Biochemist: The target is bacterial limonene-1,2-epoxide hydrolase: MNNTTRALKFIEHWNNRDIDGIMDAMTDDCFYHNIPMDPQRGKEEIRPSLEAFIQMASNIEWIVHNIAENSDGIVLTERTDRFEINGQWMDILVMGVMEFKDGLICNWRDYFDMKAYEAETAKVLG

The starting nanobody, numbered sequentially along the chain, is: EVQLVESGGGVVQPGGSLRLSCVASRINTAPFPIAWYRQTPGNQRDWLATIYPFQEEEYADSVKGRFTVSRDNAKNTVYLQMNSLRPEDTALYYCRDHLLYYWGQGTLVTVSS

Computed backbone of the complex, before any changes:
Amino acid sequence: MNNTTRALKFIEHWNNRDIDGIMDAMTDDCFYHNIPMDPQRGKEEIRPSLEAFIQMASNIEWIVHNIAENSDGIVLTERTDRFEINGQWMDILVMGVMEFKDGLICNWRDYFDMKAYEAETAKVLG
Amino acid sequence: EVQLVESGGGVVQPGGSLRLSCVASRINTAPFPIAWYRQTPGNQRDWLATIYPFQEEEYADSVKGRFTVSRDNAKNTVYLQMNSLRPEDTALYYCRDHLLYYWGQGTLVTVSS
């Protein structure tokens, strides 16, 4: 199984609101960095952050527009990450990077515009 | 510049209680999930509890039954009530906004005789 397929399965876990599938796709010491924010290290720090999105959202729709894998097995995605919260959709345009170790995500970096993220968050949370 | 400020830490005997406060500036916390973490030197931050906008609460197994998270929206404050404290609860305690990912600076809790 190539890492492109692993990344698409990871994104499907998000679309299914499957926190256990999301976490099982990561190494125990995974590095997770929403680039405009402070990074998170390890499943114990990461899991509650991701659970908050799943708990707050009634629906999740992560749309992959483009995906590529380089010769080192690093996966790049261009996505729109959508969360329905309080009956309204927030849409975040994301360029993501996923690095793999032994078939698990060990480094996950998402690049996005922080002001756009804040505006979308304010829209759905009032 | 959003800030979360923890307070209420201190020295307490084993079996004692403390209530920590997390007060936010420049953001109304009522619509946001707010969480508590703790950290000992050389270790990762451990999640303890999250309170959601509709008063739904989640707890780590290590503190379930001893710690209670709550909020007072009129004061823009989230609390962590800690009961039956043990020496292993000694740590720097942080609050965090889980959607905007702001951290506080922490408040120290020491449980010792």
């Amino acid at each position: 199984m190539n890492n492109t397929t692993r990344a698409l399965k990871f994104i499907e876990h998000w679309n299914n609101r499957d926190i256990d599938g999301i976490m099982d796709a990561m190494t125990d010491d995974c590095f997770y960095h929403n680039i405009p924010m402070d990074p998170q290290r390890g499943k114990e720090e990461i899991r509650p952050s991701l659970e908050a999105f799943i708990q707050m959202a009634s629906n999740i729709e992560w749309i992959v527009h483009n995906i590529a894998e380089n010769s080192d097995g690093i996966v790049l995605t261009e996505r729109t990450d959508r969360f329905e919260i309080n009956g309204q959709w927030m849409d975040i345009l994301v360029m993501g990077v996923m690095e793999f170790k032994d078939g698990l995500i060990c480094n996950w970096r998402d690049y996005f515009d922080m002001k756009a993220y804040e505006a979308e968050t304010a829209k759905v949370l009032g | 510049e959003v800030q979360l400020v923890e307070s209420g830490g201190g020295v307490v005997q084993p079996g004692g209680s403390l209530r920590l406060s997390c007060v936010a500036s420049r953001i109304n916390t009522a619509p946001f999930p707010i969480a508590w973490y703790r950290q000992t030197p050389g270790n990762q931050r451990d999640w303890l509890a999250t309170i959601y906008p509709f008063q739904e609460e989640e707890y780590a197994d290590s503190v379930k039954g001893r710690f209670t998270v709550s909020r007072d929206n009129a004061k823009n404050t989230v609390y962590l009530q800690m009961n039956s404290l043990r020496p292993e609860d000694t740590a720097l305690y942080y609050c965090r906004d889980h959607l905007l990912y702001y951290w506080g600076q922490g408040t120290l809790v020491t449980v010792s005789s």

Structural biologist: All structures and binding outcomes here are computed, not measured.

Biochemist: Say we engineer Tyr52Phe + Leu99Val + Leu100Ile into the binder. Gain, loss, or no real change?

Structural biologist: A predicted loss. CDR2 gives up a hydroxyl and CDR3 gains β-branched side chains. Neither this variant nor the starting design docks convincingly, so contacts cannot explain it. The starting design remains our template, the best so far.

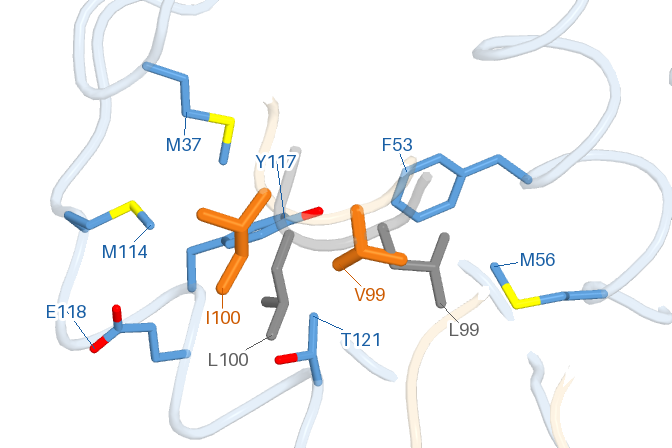
Leu99Val + Leu100Ile near target Phe53 and Tyr117, with old side chains gray, new ones orange and target residues blue. Each close-up shows one of several predicted models, with close polar atoms joined by dashes; the description keeps to bonds found in a majority of the models.

Biochemist: Evaluate the effect of Pro53Tyr + Leu99Val + Leu100His on affinity.

Structural biologist: Predicted affinity decreases. An aromatic ring replaces CDR2's rigid proline and CDR3 becomes less hydrophobic, with no reliable placement emerging.

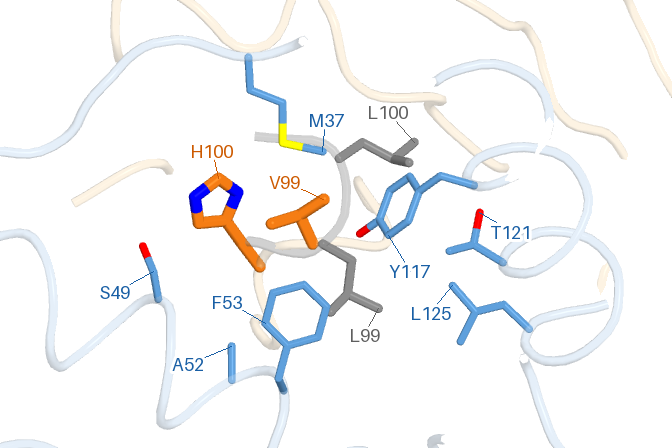
Leu99Val + Leu100His near target Met37, Phe53 and Tyr117.

Biochemist: Verdict on Pro53Glu + Arg96His + Leu99Pro?

Structural biologist: Detrimental, as modelled. The CDR2 glutamate and CDR3 histidine make the binder more negative, while proline removes a backbone NH. The binding mode stays unresolved.

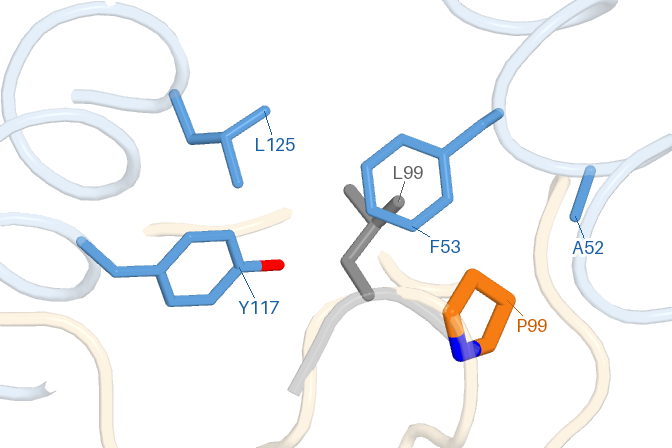
Leu99Pro near target Phe53 and Tyr117.

Biochemist: Suppose we make Phe32Ile + Pro53Ile + Leu99Phe. Gain, loss, or no change?

Structural biologist: A computed loss. This reshapes hydrophobic side chains in all three CDRs without establishing a clear interface.

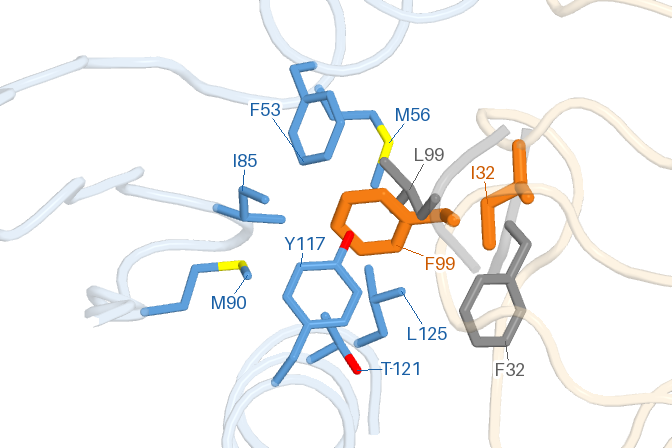
Phe32Ile + Leu99Phe near target Phe53, Met56 and Leu125.

Biochemist: How does Tyr52Gln + Glu56Tyr + Leu99Trp affect affinity?

Structural biologist: It is expected to decrease. CDR2 moves its aromatic ring and loses an acid, and CDR3 gains bulk, but docking is too uncertain to show why.

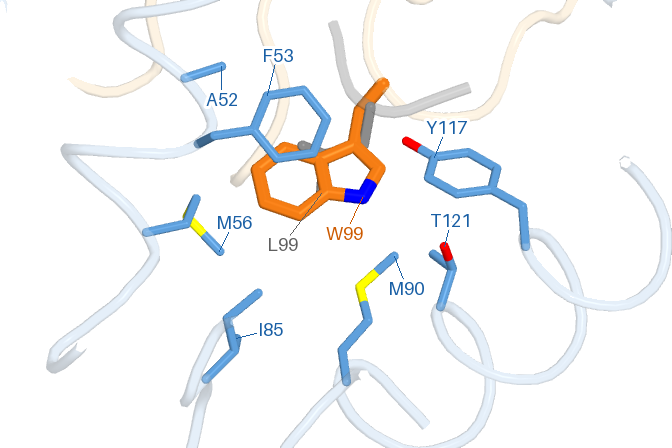
Leu99Trp near target Phe53, Met56 and Tyr117.

Biochemist: Verdict on His98Ile + Tyr101Arg + Tyr102Phe?

Structural biologist: Predicted to be detrimental. CDR3 gains an aliphatic side chain and a positive charge while losing its tyrosine hydroxyls. There are still no dependable contacts to interpret.

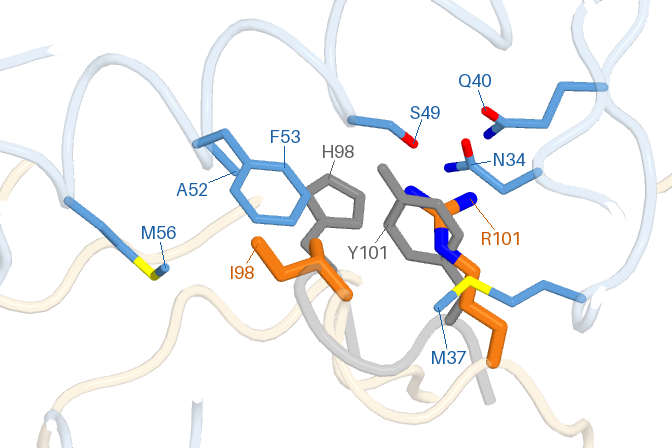
His98Ile + Tyr101Arg near target Asn34, Ser49 and Ala52.

Biochemist: Say we introduce Pro31Thr + Pro33Val + Tyr101Ile. Gain or loss?

Structural biologist: A modelled loss. Removing prolines may loosen CDR1, and CDR3 loses a ring, but without a settled orientation the cause is unclear.

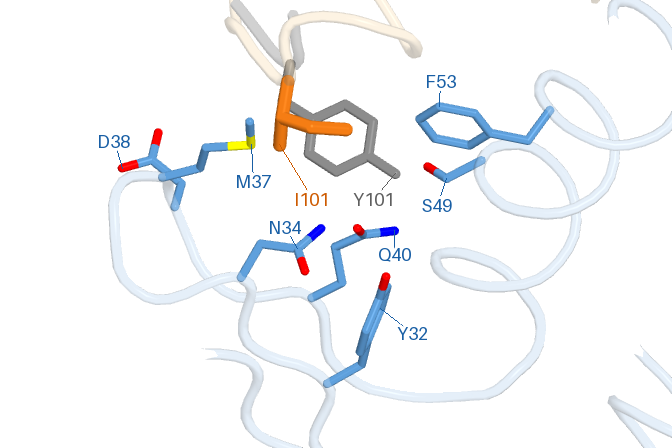
Tyr101Ile near target Asn34, Met37 and Ser49.

Biochemist: Evaluate Phe32Tyr + Tyr52Ile + His98Leu.

Structural biologist: Predicted affinity increases greatly, and a well-defined complex appears. In CDR1, Tyr32 rests against target Leu125. In CDR2, Ile52 meets target Ala52, Gln55 and Met56, while CDR3's Leu98 covers target Pro48, Ser49 and Ala52. Aliphatic side chains plausibly suit this largely nonpolar helical surface better than the old polar rings, though no mutation can be credited alone. All three enter the template.

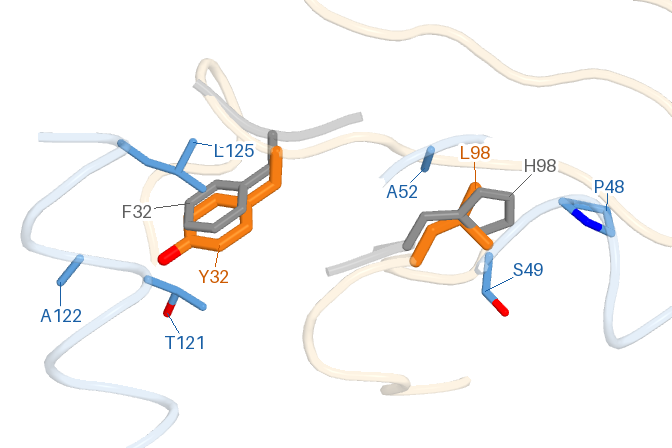
Phe32Tyr + His98Leu near target Pro48, Ala52 and Leu125.

Biochemist: Verdict on Leu98Gln + Leu99Tyr + Tyr101Phe?

Structural biologist: Strongly detrimental in the prediction, which no longer places the binder reliably. In the template, Leu99 contacts target Phe53 and hydrogen-bonds through its backbone to target Tyr117. Binder Tyr101 hydrogen-bonds to target Asn34 and lies against Met37 and Ser49. Making binder position 98 polar, enlarging 99 or removing the hydroxyl at 101 could each contribute.

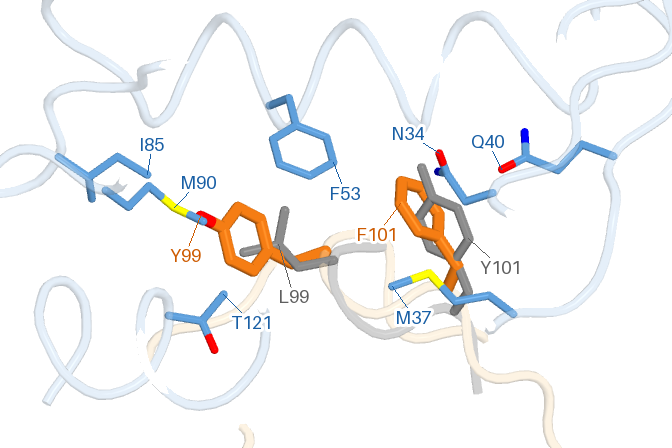
Leu99Tyr + Tyr101Phe near target Asn34, Met37 and Phe53.

Biochemist: Say we engineer in Tyr32Lys + Arg96Tyr + Leu98Phe. Gain, loss, or no change?

Structural biologist: A predicted loss, with the binder shifting. Lys32 finds no lasting partner where tyrosine met target Leu125. Binder Pro31 also leaves that leucine, though Pro33 reaches it. Tyr96 trades arginine's hydrogen bond to target Gln40 for one to Ser49, and Phe98 sits on target Ala52 and Met56 rather than Pro48 and Ser49. The new contacts apparently fail to repay the old.

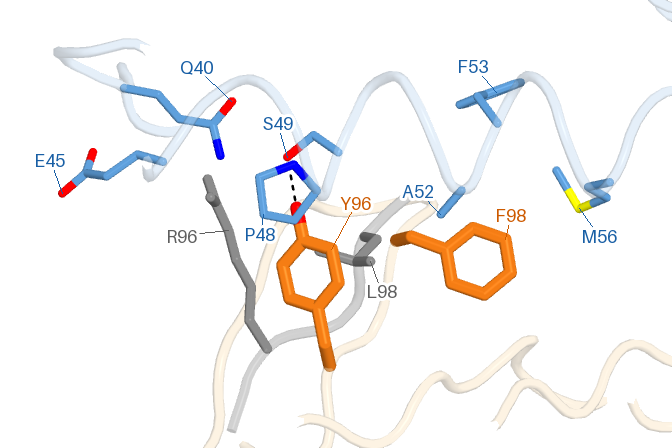
Arg96Tyr + Leu98Phe near target Gln40, Ser49 and Ala52.

Biochemist: What does Thr50Leu + Arg96Gln + Leu98His do to affinity?

Structural biologist: Computed affinity decreases sharply, and the defined interface disappears. CDR2's Thr50 only grazes target Pro48 in the template, so leucine's role is unclear. Glutamine may not reach target Gln40 as arginine does, and histidine at 98 puts a polar ring where leucine covers target Pro48 and Ala52.

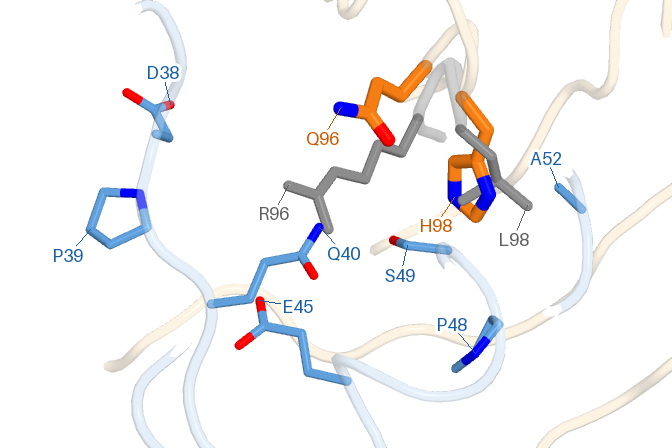
Arg96Gln + Leu98His near target Gln40, Pro48 and Ala52.

Biochemist: Verdict on Thr29Tyr + Glu56Lys + Leu100Thr?

Structural biologist: Detrimental, by prediction. CDR1 position 29 makes no persistent contact either way, and Lys56 merely brushes target Gln55. Thr100 gives up leucine's packing against target Tyr117 for glancing contact with Met37 and Met114. Binder Pro31 and Tyr32 also leave target Leu125, so lost hydrophobic contact is a likely cause.

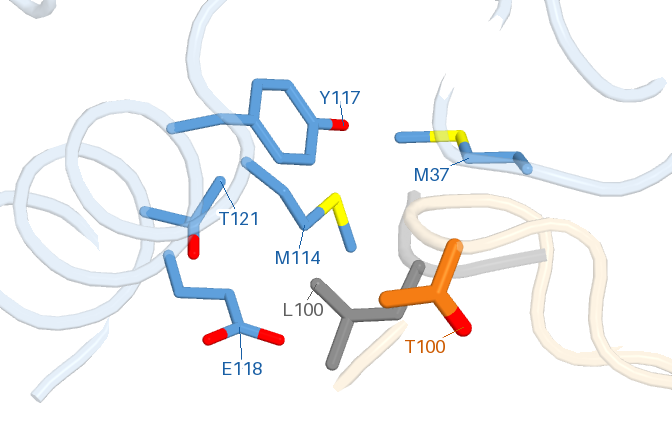
Leu100Thr near target Met37, Met114 and Tyr117.

Biochemist: Suppose we make Tyr32Phe + Arg96Gly + Leu99Pro. Gain or loss?

Structural biologist: A large predicted loss, with no trustworthy docking. Phe32 drops a hydroxyl from the ring that meets target Leu125, and Gly96 has no side chain to offer target Gln40. Proline at 99 cannot donate a backbone hydrogen bond, which may break the link to target Tyr117.

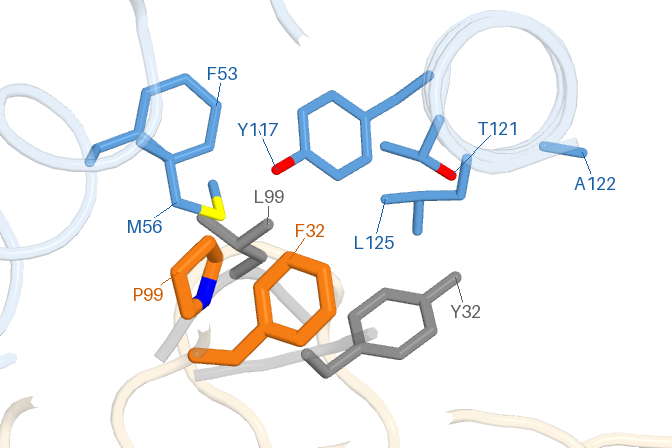
Tyr32Phe + Leu99Pro near target Phe53, Tyr117 and Leu125.

Biochemist: Evaluate Pro31Tyr + Glu58Asp + Leu98Glu.

Structural biologist: Modelled affinity decreases. Tyr31 only skims target Leu125, where proline sits snugly. Asp58 in CDR2 brings negative charge close to target Glu51, and Glu98 makes scant contact with the patch leucine covers. Binder Arg96 also switches from target Gln40 to Ser49. Repulsion and poorer packing plausibly both count.

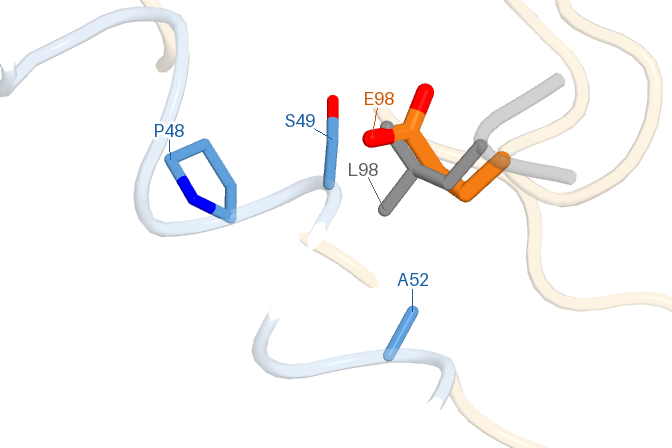
Leu98Glu near target Pro48, Ser49 and Ala52.

Biochemist: Verdict on Glu56Lys + Glu58Tyr + Tyr101Gly?

Structural biologist: Strongly beneficial, as predicted. Lys56 forms a salt bridge with target Glu51, where glutamate has no stable partner. Tyr58, replacing a glutamate that grazes target Gln55, hydrogen-bonds to Glu51 and lies against Pro48. Gly101 surrenders the hydrogen bond to target Asn34 and just brushes Met37.

The binder shifts, so framework Tyr37 hydrogen-bonds to target Glu45 and framework Trp47 moves from target Pro48 onto Glu44 and Glu45. Removing acids probably suits this acidic helix, and glycine may permit the shift. Lys56 makes no salt bridge in the earlier Glu56Lys trial, so its value seems to depend on context. All three join the template.

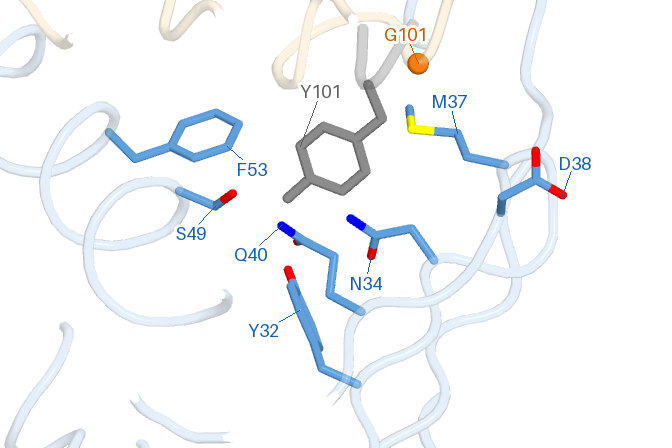
Tyr101Gly near target Asn34, Met37 and Ser49.

Biochemist: Say we add Ala30Arg + Pro33Ala + Leu99Ile. Gain, loss, or no real change?

Structural biologist: No real change is predicted. CDR1 position 30 stays unengaged, and Ala33 touches target Ala52 more lightly than proline. Ile99 loses target Thr121 but keeps Phe53, Met56 and the backbone hydrogen bond to Tyr117. New contacts, including binder Tyr32 with target Met56, may compensate. The template stands.

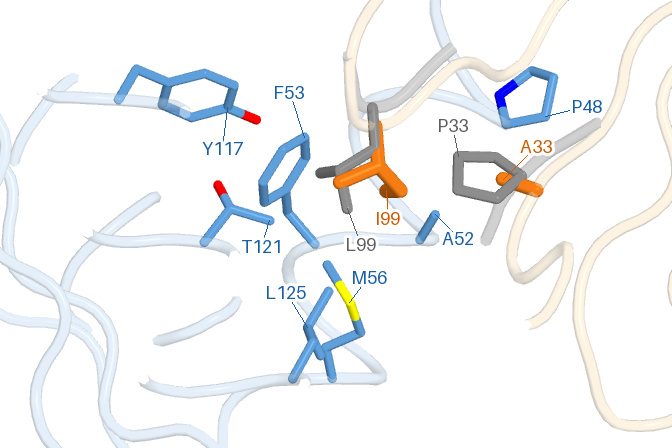
Pro33Ala + Leu99Ile near target Ala52, Phe53 and Tyr117.

Biochemist: Which design is best overall?

Structural biologist: The one carrying Phe32Tyr + Tyr52Ile + Glu56Lys + Glu58Tyr + His98Leu + Tyr101Gly, with a confidently modelled interface and far better predicted binding than the start: EVQLVESGGGVVQPGGSLRLSCVASRINTAPYPIAWYRQTPGNQRDWLATIIPFQKEYYADSVKGRFTVSRDNAKNTVYLQMNSLRPEDTALYYCRDLLLGYWGQGTLVTVSS

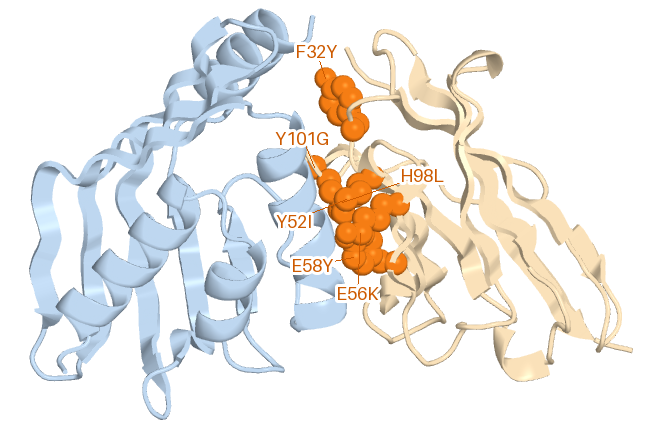
The final complex, with the target pale blue, the binder pale orange and side chains differing from the start as orange spheres.

Biochemist: What does this target want from a binder?

Structural biologist: The predictions favor hydrophobic coverage of its helices. Binder Ile52 spans target Pro48 to Gln55, Pro33 meets Ala52, and Pro31 and Tyr32 meet Leu125. An aliphatic residue at binder position 99 suits target Phe53 and Met56, with its backbone bonded to Tyr117, and binder Leu100 covers Tyr117 and Thr121.

They also favor positive charge or hydrogen-bond donors facing the target's acids: Lys56 and Tyr58 for Glu51, Tyr37 for Glu45, Tyr102 for Glu118, and Trp103 for Asp38, whose backbone binder Arg96 engages. Binder position 101 can be tiny.

They disfavor acids facing target Glu51, proline at binder position 99, a small polar residue at 100, and replacing Arg96 or Leu98, although Leu98 is not among the final interface's main contacts. Because mutations come in groups, each preference remains an inference.